# Nanobody mutations at the surface of a 2'-5' RNA ligase

The target is the 2'-5' RNA ligase from Amycolatopsis.

Target sequence: MKPHEYEFGDRPWPDGKGVLQVYAPIDLTINPEAAAMVDKIRDAMDGAPVSMLDTPGLHVTLDLVADKVIEDLTQSERDDLEDALRARLADMPVYHGFAYPIAYAVGPIMDISPAGPLRTLQQAARDTIRSARGDAACTFRQAKPHMSLGYCHKPTDTDPWSRKVRQIDPAVVPLTITTVELVDVRPDNVTKELGWKPIAPPIPLRAD

Starting nanobody, numbered sequentially rather than by an antibody scheme: EVQLVESGGGLVQAGGSLRLSCVASGIDISNRWMAWYRQPPGNERDWVATIKPRGTKYADSVKGRFTVSRDNAKNTLYLQMNSLEPEDTATYYCWDNSRNIWGQGTLVTVSS

Backbone model:
């Protein structure tokens, strides 16, 4: 594993600044099989140079507002984006799929499949941001849908951790995602600790 | 059934003006978050202008030249394009945010 680098669109993260992002938070109280897998990944990563996310911090990143840091956004600009995002997501369905563990190059993750419905949520977030902020806000490269468990802060051989993670049984768990949130994200780019907080009430996806 | 239908495109000389129309059916456009996009030949679709419940926003490349508006009685969104440049040549699309619905587009060609 190598140290994770937090990105502000196509630029380095500005030190000490918050960046507005669109997250799908993971609620382990409705995902008991994923909760058990998260515990096993945390155990497998014991002693690794990884800053592990706590349970309230677990999420899937959908998009990032890349034109201004939060400190430079007005309340009206934040409210407009919230209103547009809430309107766009109102009829989009709750996600039902599966997650599986990987000791990835920059930290442990759970990949999520099928990716298609989450890529649709990523596109919905991107469309909303573009119509609210313009193309300059859309420089973040959206990743394959996944949930990070932690971020590497010091180079290490991946093989010992990958072997432990590969022993996790069951190897695949169901995952349900019910909400999207507009969030203030603040990493420590030295320790690779990530903190975030919502700036608005959760946006529910349409129930089955 | 929700539909957006653009019209008003055509050939125009540089410095000229056009007004594009987007007629909506199956939704009421009042107080909706809607936008105009354009796709230049051989290029990606670019954002042009947004009309919000409370105001408008424009791409820097069109600010001061283009105006987005709506006529709620006709259920129609407009894009007034003034001082047209060859770089404005594109297929123009109307878009509704909440339904994620696009029109079929109308071609604008600006000749030098």
């Amino acid at each position: 594993m190598k140290p994770h680098e937090y990105e502000f669109g196509d630029r380095p993260w500005p030190d000490g600044k918050g960046v507005l992002q669109v997250y799908a938070p993971i609620d382990l109280t409705i995902n008991p099989e994923a909760a058990a897998m998260v515990d096993k990944i945390r155990d497998a990563m014991d002693g690794a140079p990884v800053s592990m996310l706590d349970t309230p911090g677990l999420h899937v990143t959908l998009d990032l507002v890349a034109d201004k840091v939060i400190e430079d956004l007005t309340q009206s600009e934040r409210d407009d984006l919230e209103d547009a995002l809430r309107a766009r997501l109102a009829d989009m369905p709750v996600y039902h799929g599966f997650a599986y563990p990987i000791a990835y190059a920059v930290g442990p993750i759970m990949d999520i499949s099928p990716a298609g419905p989450l890529r649709t949520l990523q596109q919905a977030a991107r469309d909303t941001i573009r119509s609210a902020r313009g193309d300059a806000a859309c420089t973040f490269r959206q990743a394959k849908p996944h949930m990070s468990l932690g971020y590497c802060h010091k180079p290490t051989d991946t093989d010992p951790w990958s072997r432990k993670v590969r022993q996790i049984d069951p190897a695949v768990v169901p995952l349900t995602i019910t909400t999207v949130e507009l969030v203030d994200v603040r990493p420590d780019n030295v320790t690779k600790e990530l903190g975030w907080k919502p700036i608005a009430p959760p946006i529910p996806l349409r129930a089955d | 059934e929700v539909q957006l239908v653009e019209s008003g495109g055509g050939l125009v000389q540089a410095g000229g003006s056009l007004r594009l129309s987007c007629v909506a059916s199956g939704i009421d456009i009042s107080n909706r978050w809607m936008a105009w996009y354009r796709q230049p030949p051989g290029n990606e679709r670019d954002w042009v202008a947004t009309i919000k419940p409370r105001g408008t926003k424009y791409a820097d490349s069109v600010k001061g030249r283009f105006t987005v508006s709506r006529d709620n009685a006709k259920n129609t969104l407009y894009l007034q394009m003034n001082s047209l440049e060859p770089e404005d040549t594109a297929t123009y699309y109307c878009w509704d945010n909440s339904r994620n619905i696009w029109g079929q587009g109308t071609l604008v060609t600006v000749s030098s």

All structures and outcomes here are computed predictions of the binding interface, not measurements.

## CDR3 and the surface around the target's Arg88

The first variant, N100Q in the nanobody's CDR3, comes out far behind the starting design in the prediction. Asn100 lies against the target's Arg88 and hydrogen-bonds to it, whereas the glutamine variant has no reliably predicted binding position. Glutamine carries the same amide one carbon farther out, which suggests that reach matters here. The starting design remains the template, the best design so far, on which each new variant is built.

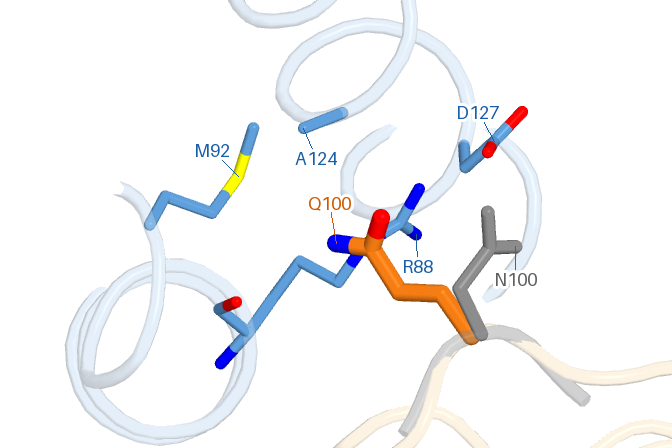
N100Q overlaid on the template's pose near the target's Arg88, Met92, Ala124 and Asp127, with the old side chain gray, the new one orange and target residues blue. Only one of the repeated predictions is pictured each time, with dashes for its possible hydrogen bonds; the text goes by what most predictions agree on, which may be fewer bonds.

S98A, also in CDR3, comes out ahead. Ser98 rests against the target's Ala87, and Ala98 keeps that contact. The serine hydroxyl has no hydrogen-bond partner on the target, so a plain methyl group is probably a better neighbor for this nonpolar spot. The template now carries Ala98.

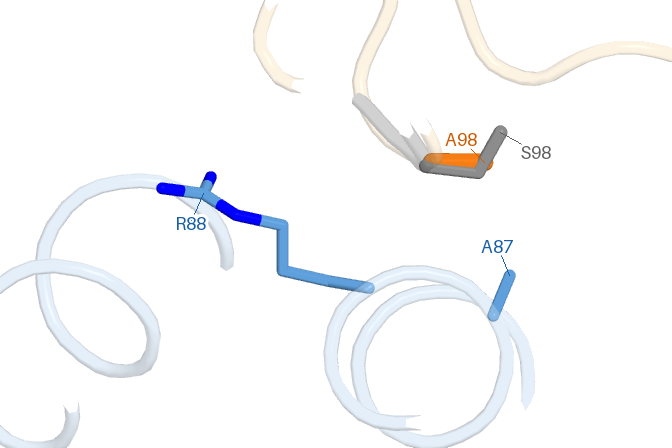
S98A beside the target's Ala87 and Arg88.

With W95F, the prediction puts the variant far behind the template. Trp95 in CDR3 covers the target's Asp127 and Ser131, but with phenylalanine the model cannot place the nanobody with confidence. Aromatic character alone appears insufficient, and the broader indole ring may be needed to span the gap.

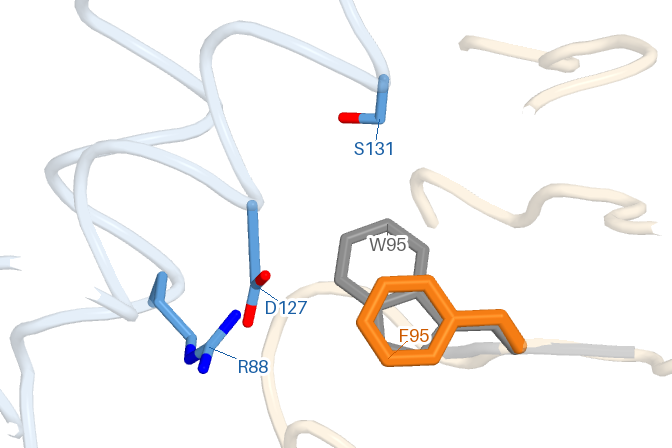
W95F overlaid on the template's pose near the target's Arg88, Asp127 and Ser131.

N100E also falls far behind. A carboxylate might be expected to pair with the target's Arg88, yet no dependable arrangement replaces the one in which Asn100 meets that residue. Glutamate is as long as glutamine, and a complementary charge evidently does not rescue a side chain of that length.

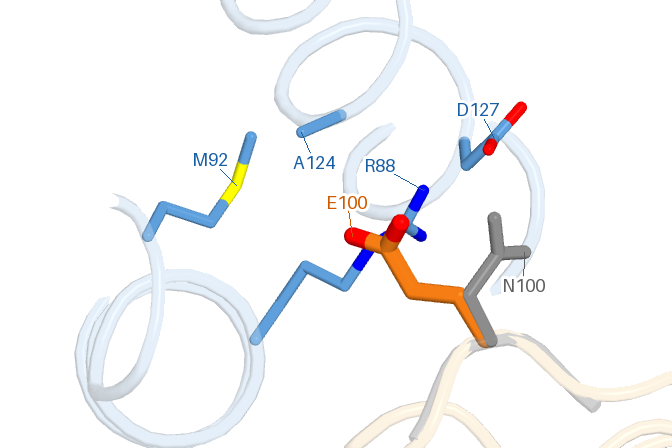
N100E overlaid on the template's pose near the target's Arg88, Met92, Ala124 and Asp127.

Threonine at the same position, N100T, finishes far behind as well, with the binding mode again unresolved. Threonine is short and polar, but it branches close to the backbone and lacks an amide. Taken together, the substitutions suggest that the site beside the target's Arg88 needs both the length and the shape of asparagine.

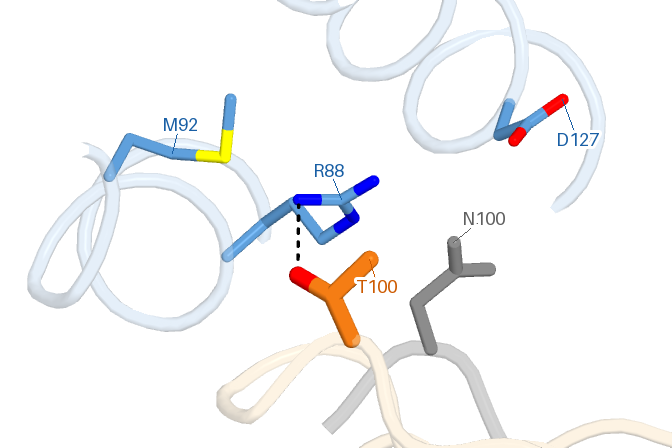
N100T with the target's Arg88, Met92 and Asp127.

## CDR1, CDR2 and the target's Ser131

T50Y in CDR2 comes out far behind in the prediction. Thr50 hydrogen-bonds to the backbone of the target's Ser131, while the tyrosine variant yields no trustworthy complex. A short side chain bonded to the target backbone implies a close approach, probably leaving too little room for a ring.

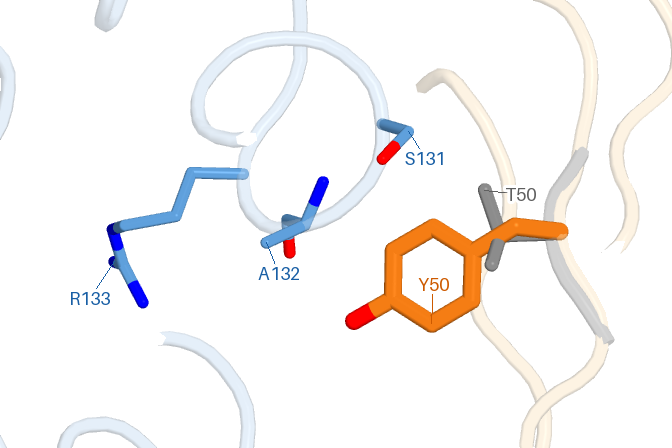
T50Y overlaid on the template's pose near the target's Ser131, Ala132 and Arg133.

The CDR1 mutation W33Y ends far behind the template. Trp33 stretches across the target's Asp80, Ala84, Ser131 and Ala132 and hydrogen-bonds to Ser131. Tyr33 keeps Asp80 and Ala84 and bonds to the Asp80 backbone, but no longer reaches the other residues.

Its neighbors adjust too. The nanobody's Lys52 gains contact with Ala132 and a bond to its backbone, and Asn97 gains a bond to Thr128, while Trp47 loses Ser131 and Lys57 loses Ala132. New hydrogen bonds thus do not guarantee a better prediction. The hydroxyl may pull the ring into a less favorable fit.

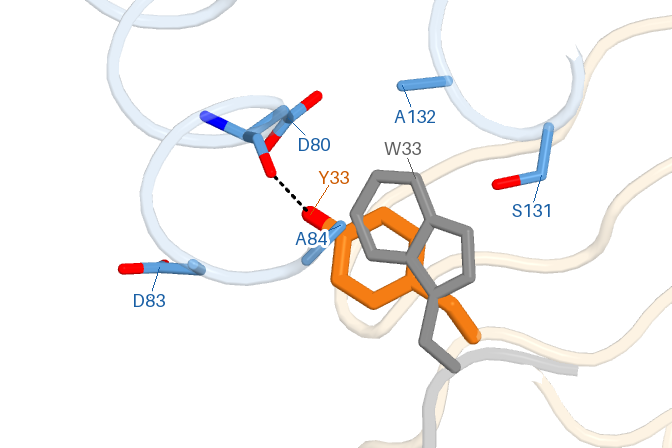
W33Y among the target's Asp80, Asp83, Ala84, Ser131 and Ala132.

## Position 97 and the CDR2 lysines

N97I, in CDR3, lands far behind. Asn97 hydrogen-bonds to the backbone of the target's Ala84. Isoleucine cannot make that bond, and the variant has no convincing docked arrangement. Its branch next to the backbone may also be awkward in this loop.

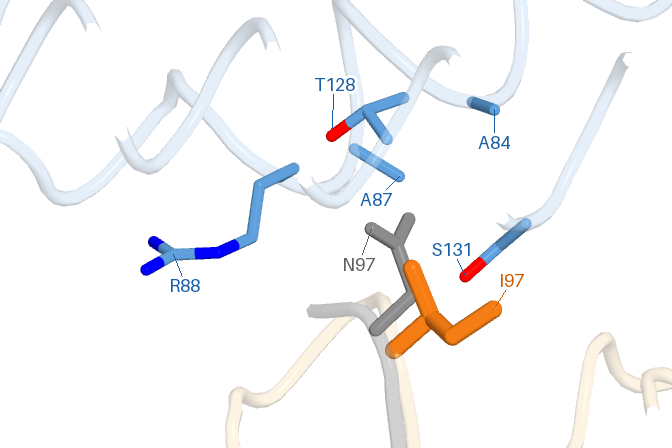
N97I with the target's Ala84, Ala87, Arg88, Thr128 and Ser131.

Made together in CDR2, K52N and K57Y come out far behind. Lys52 forms a salt bridge with the target's Asp80, while Lys57 lies along Ala132 and Arg133, close to the latter's like charge. The variant removes a possible repulsion along with the salt bridge, and its placement becomes uncertain. Loss of the bridge is a plausible cause, but neither mutation is tested alone.

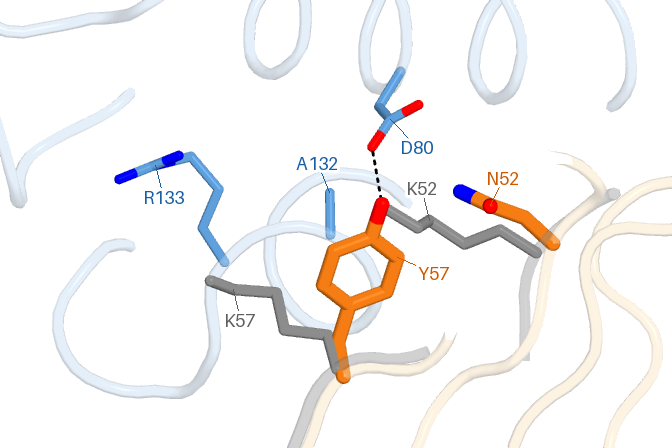
K52N and K57Y near the target's Asp80, Ala132 and Arg133.

N97A likewise trails the template by a wide margin and gives no reliable complex. Alanine is unlikely to crowd anything, but it surrenders the bond to the target's Ala84 backbone and probably offers too little surface in exchange.

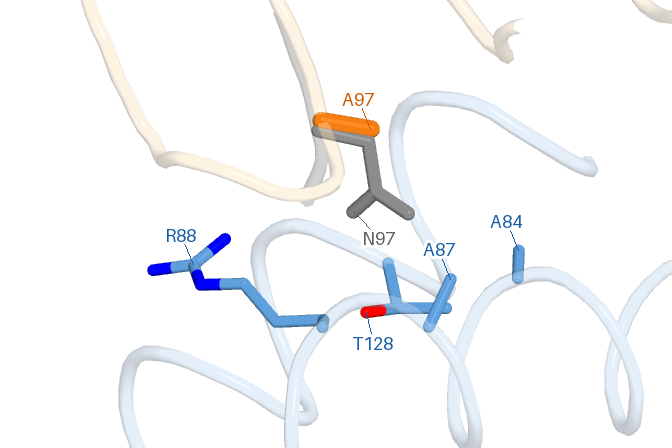
N97A overlaid on the template's pose near the target's Ala84, Ala87, Arg88 and Thr128.

## The rim and center of the CDR1 and CDR3 surface

I29V in CDR1 and R99K in CDR3, introduced together, come out ahead in the prediction. Position 29 makes no consistent target contact as either isoleucine or valine. Arg99 makes none either, but Lys99 forms a salt bridge with Asp91, in a target loop. That bridge is an appealing explanation, although an indirect effect of Val29 cannot be excluded. Both mutations join Ala98 in the template.

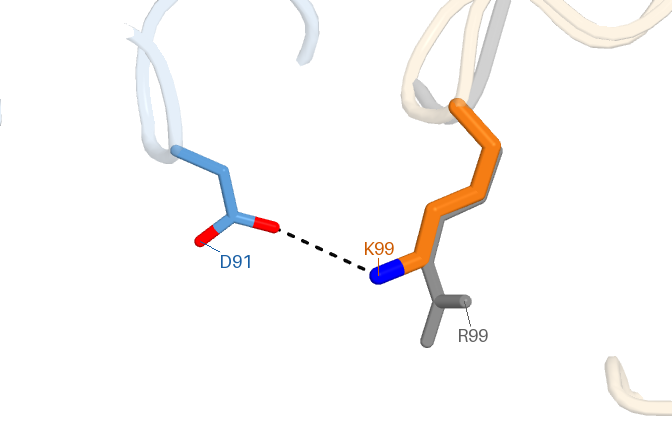
R99K and the target's Asp91.

W33D comes out behind this template. Where Trp33 covers the target's Asp80, Ala84, Ser131 and Ala132, Asp33 only grazes Ala84 and Ser131. The nanobody's Thr50 gains contact and a hydrogen bond with Ser131, and Asn97 bonds to Thr128, but Trp47 loses Ser131 and its backbone bond to Asp135. A small acid probably leaves the patch underfilled and is an unwelcome neighbor for the target's Asp80.

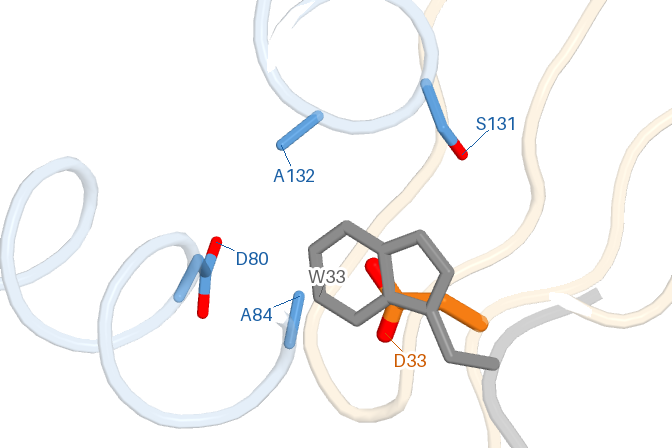
W33D with the target's Asp80, Ala84, Ser131 and Ala132.

The prediction leaves W95D far behind, without a credible position on the target. The mutation replaces the ring that lies over the target's Asp127 and Ser131 with a small acid, which may repel Asp127. Since phenylalanine also fares badly, lost bulk is the simpler shared explanation.

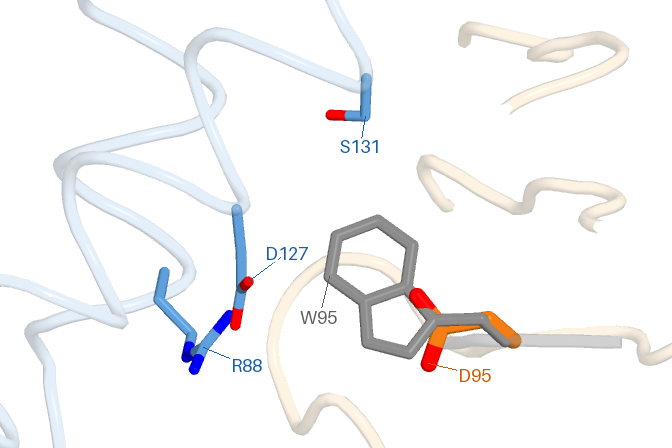
W95D overlaid on the template's pose near the target's Arg88, Asp127 and Ser131.

N97L moves ahead of the template. Leu97 gives up the bond to the target's Ala84 backbone and instead nestles against Ala84, Arg88 and Asp127. Nearby, the nanobody's Trp33 switches its hydrogen bond from Ser131 to Asp83, and Thr50 takes up contact with Ser131 as Trp47 loses it. The nanobody's Asp46 moves clear of the like-charged Asp135, although Lys57 comes close to Arg133.

The asparagine's bond is therefore replaceable. Leucine is longer than alanine and branches farther out than isoleucine, so it may fill a space that neither can, though those variants were built on an earlier template. Leu97 is carried forward.

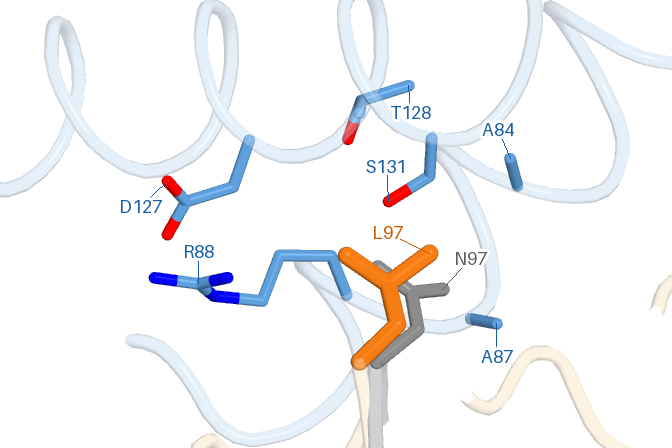
N97L among the target's Ala84, Ala87, Arg88, Asp127, Thr128 and Ser131.

W33F comes out about level in the prediction. Phe33 lies against the target's Asp80, Asp83 and Ala84, giving up the hydrogen bond to Asp83 and the reach to Ser131 and Ala132, while the nanobody's Leu97 gains contact with Thr128. With Leu97 present, a nonpolar ring seems to be enough here. The template keeps Trp33.

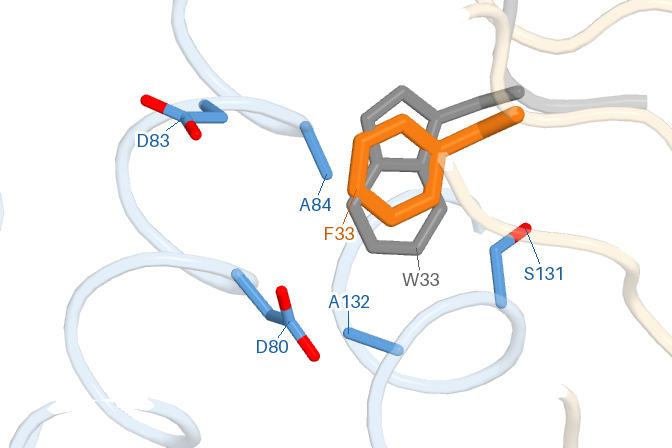
W33F with the target's Asp80, Asp83, Ala84, Ser131 and Ala132.

## The whole interface

The best design combines I29V, N97L, S98A and R99K. It comes out far ahead of the starting nanobody, and its interface is predicted with confidence.

Final sequence: EVQLVESGGGLVQAGGSLRLSCVASGIDVSNRWMAWYRQPPGNERDWVATIKPRGTKYADSVKGRFTVSRDNAKNTLYLQMNSLEPEDTATYYCWDLAKNIWGQGTLVTVSS

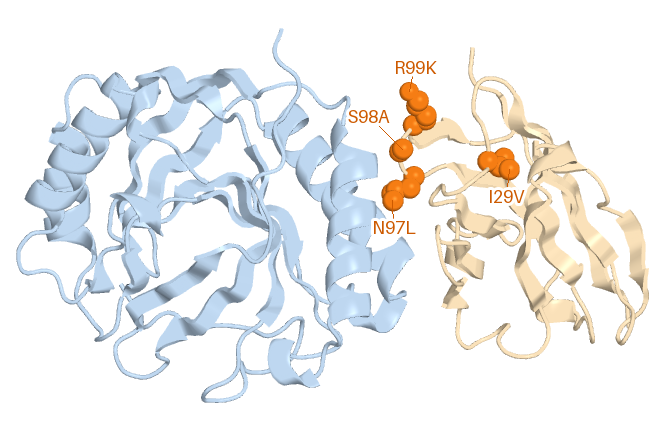
The final complex, with the target pale blue, the nanobody pale orange and the side chains that differ from the start as orange spheres.

The predictions favor a binder that covers the target's helical surface around Ala84 and Ser131 with well-fitted bulky side chains. At nanobody position 33 they favor tryptophan or phenylalanine, at 95 tryptophan over the target's Asp127, and at 97 leucine between Ala84, Arg88 and Asp127. Framework residues Tyr37 and Trp47 add contact with the target's Arg130, but their importance is untested.

Around this core, the preferred nanobody side chains are small: threonine at 50 against the target's Ser131, alanine at 98 against Ala87, and asparagine at 100 against Arg88. Lysines at 52 and 99 pair with the target's Asp80 and Asp91, although neither contribution is isolated.

The predictions disfavor aspartate in place of either Trp33 or Trp95, tyrosine at 33 or 50, phenylalanine at 95, and replacing both CDR2 lysines with asparagine and tyrosine. They also argue against isoleucine or alanine at 97 and glutamine, glutamate or threonine at 100. On this target, side-chain shape appears to matter more than chemical resemblance.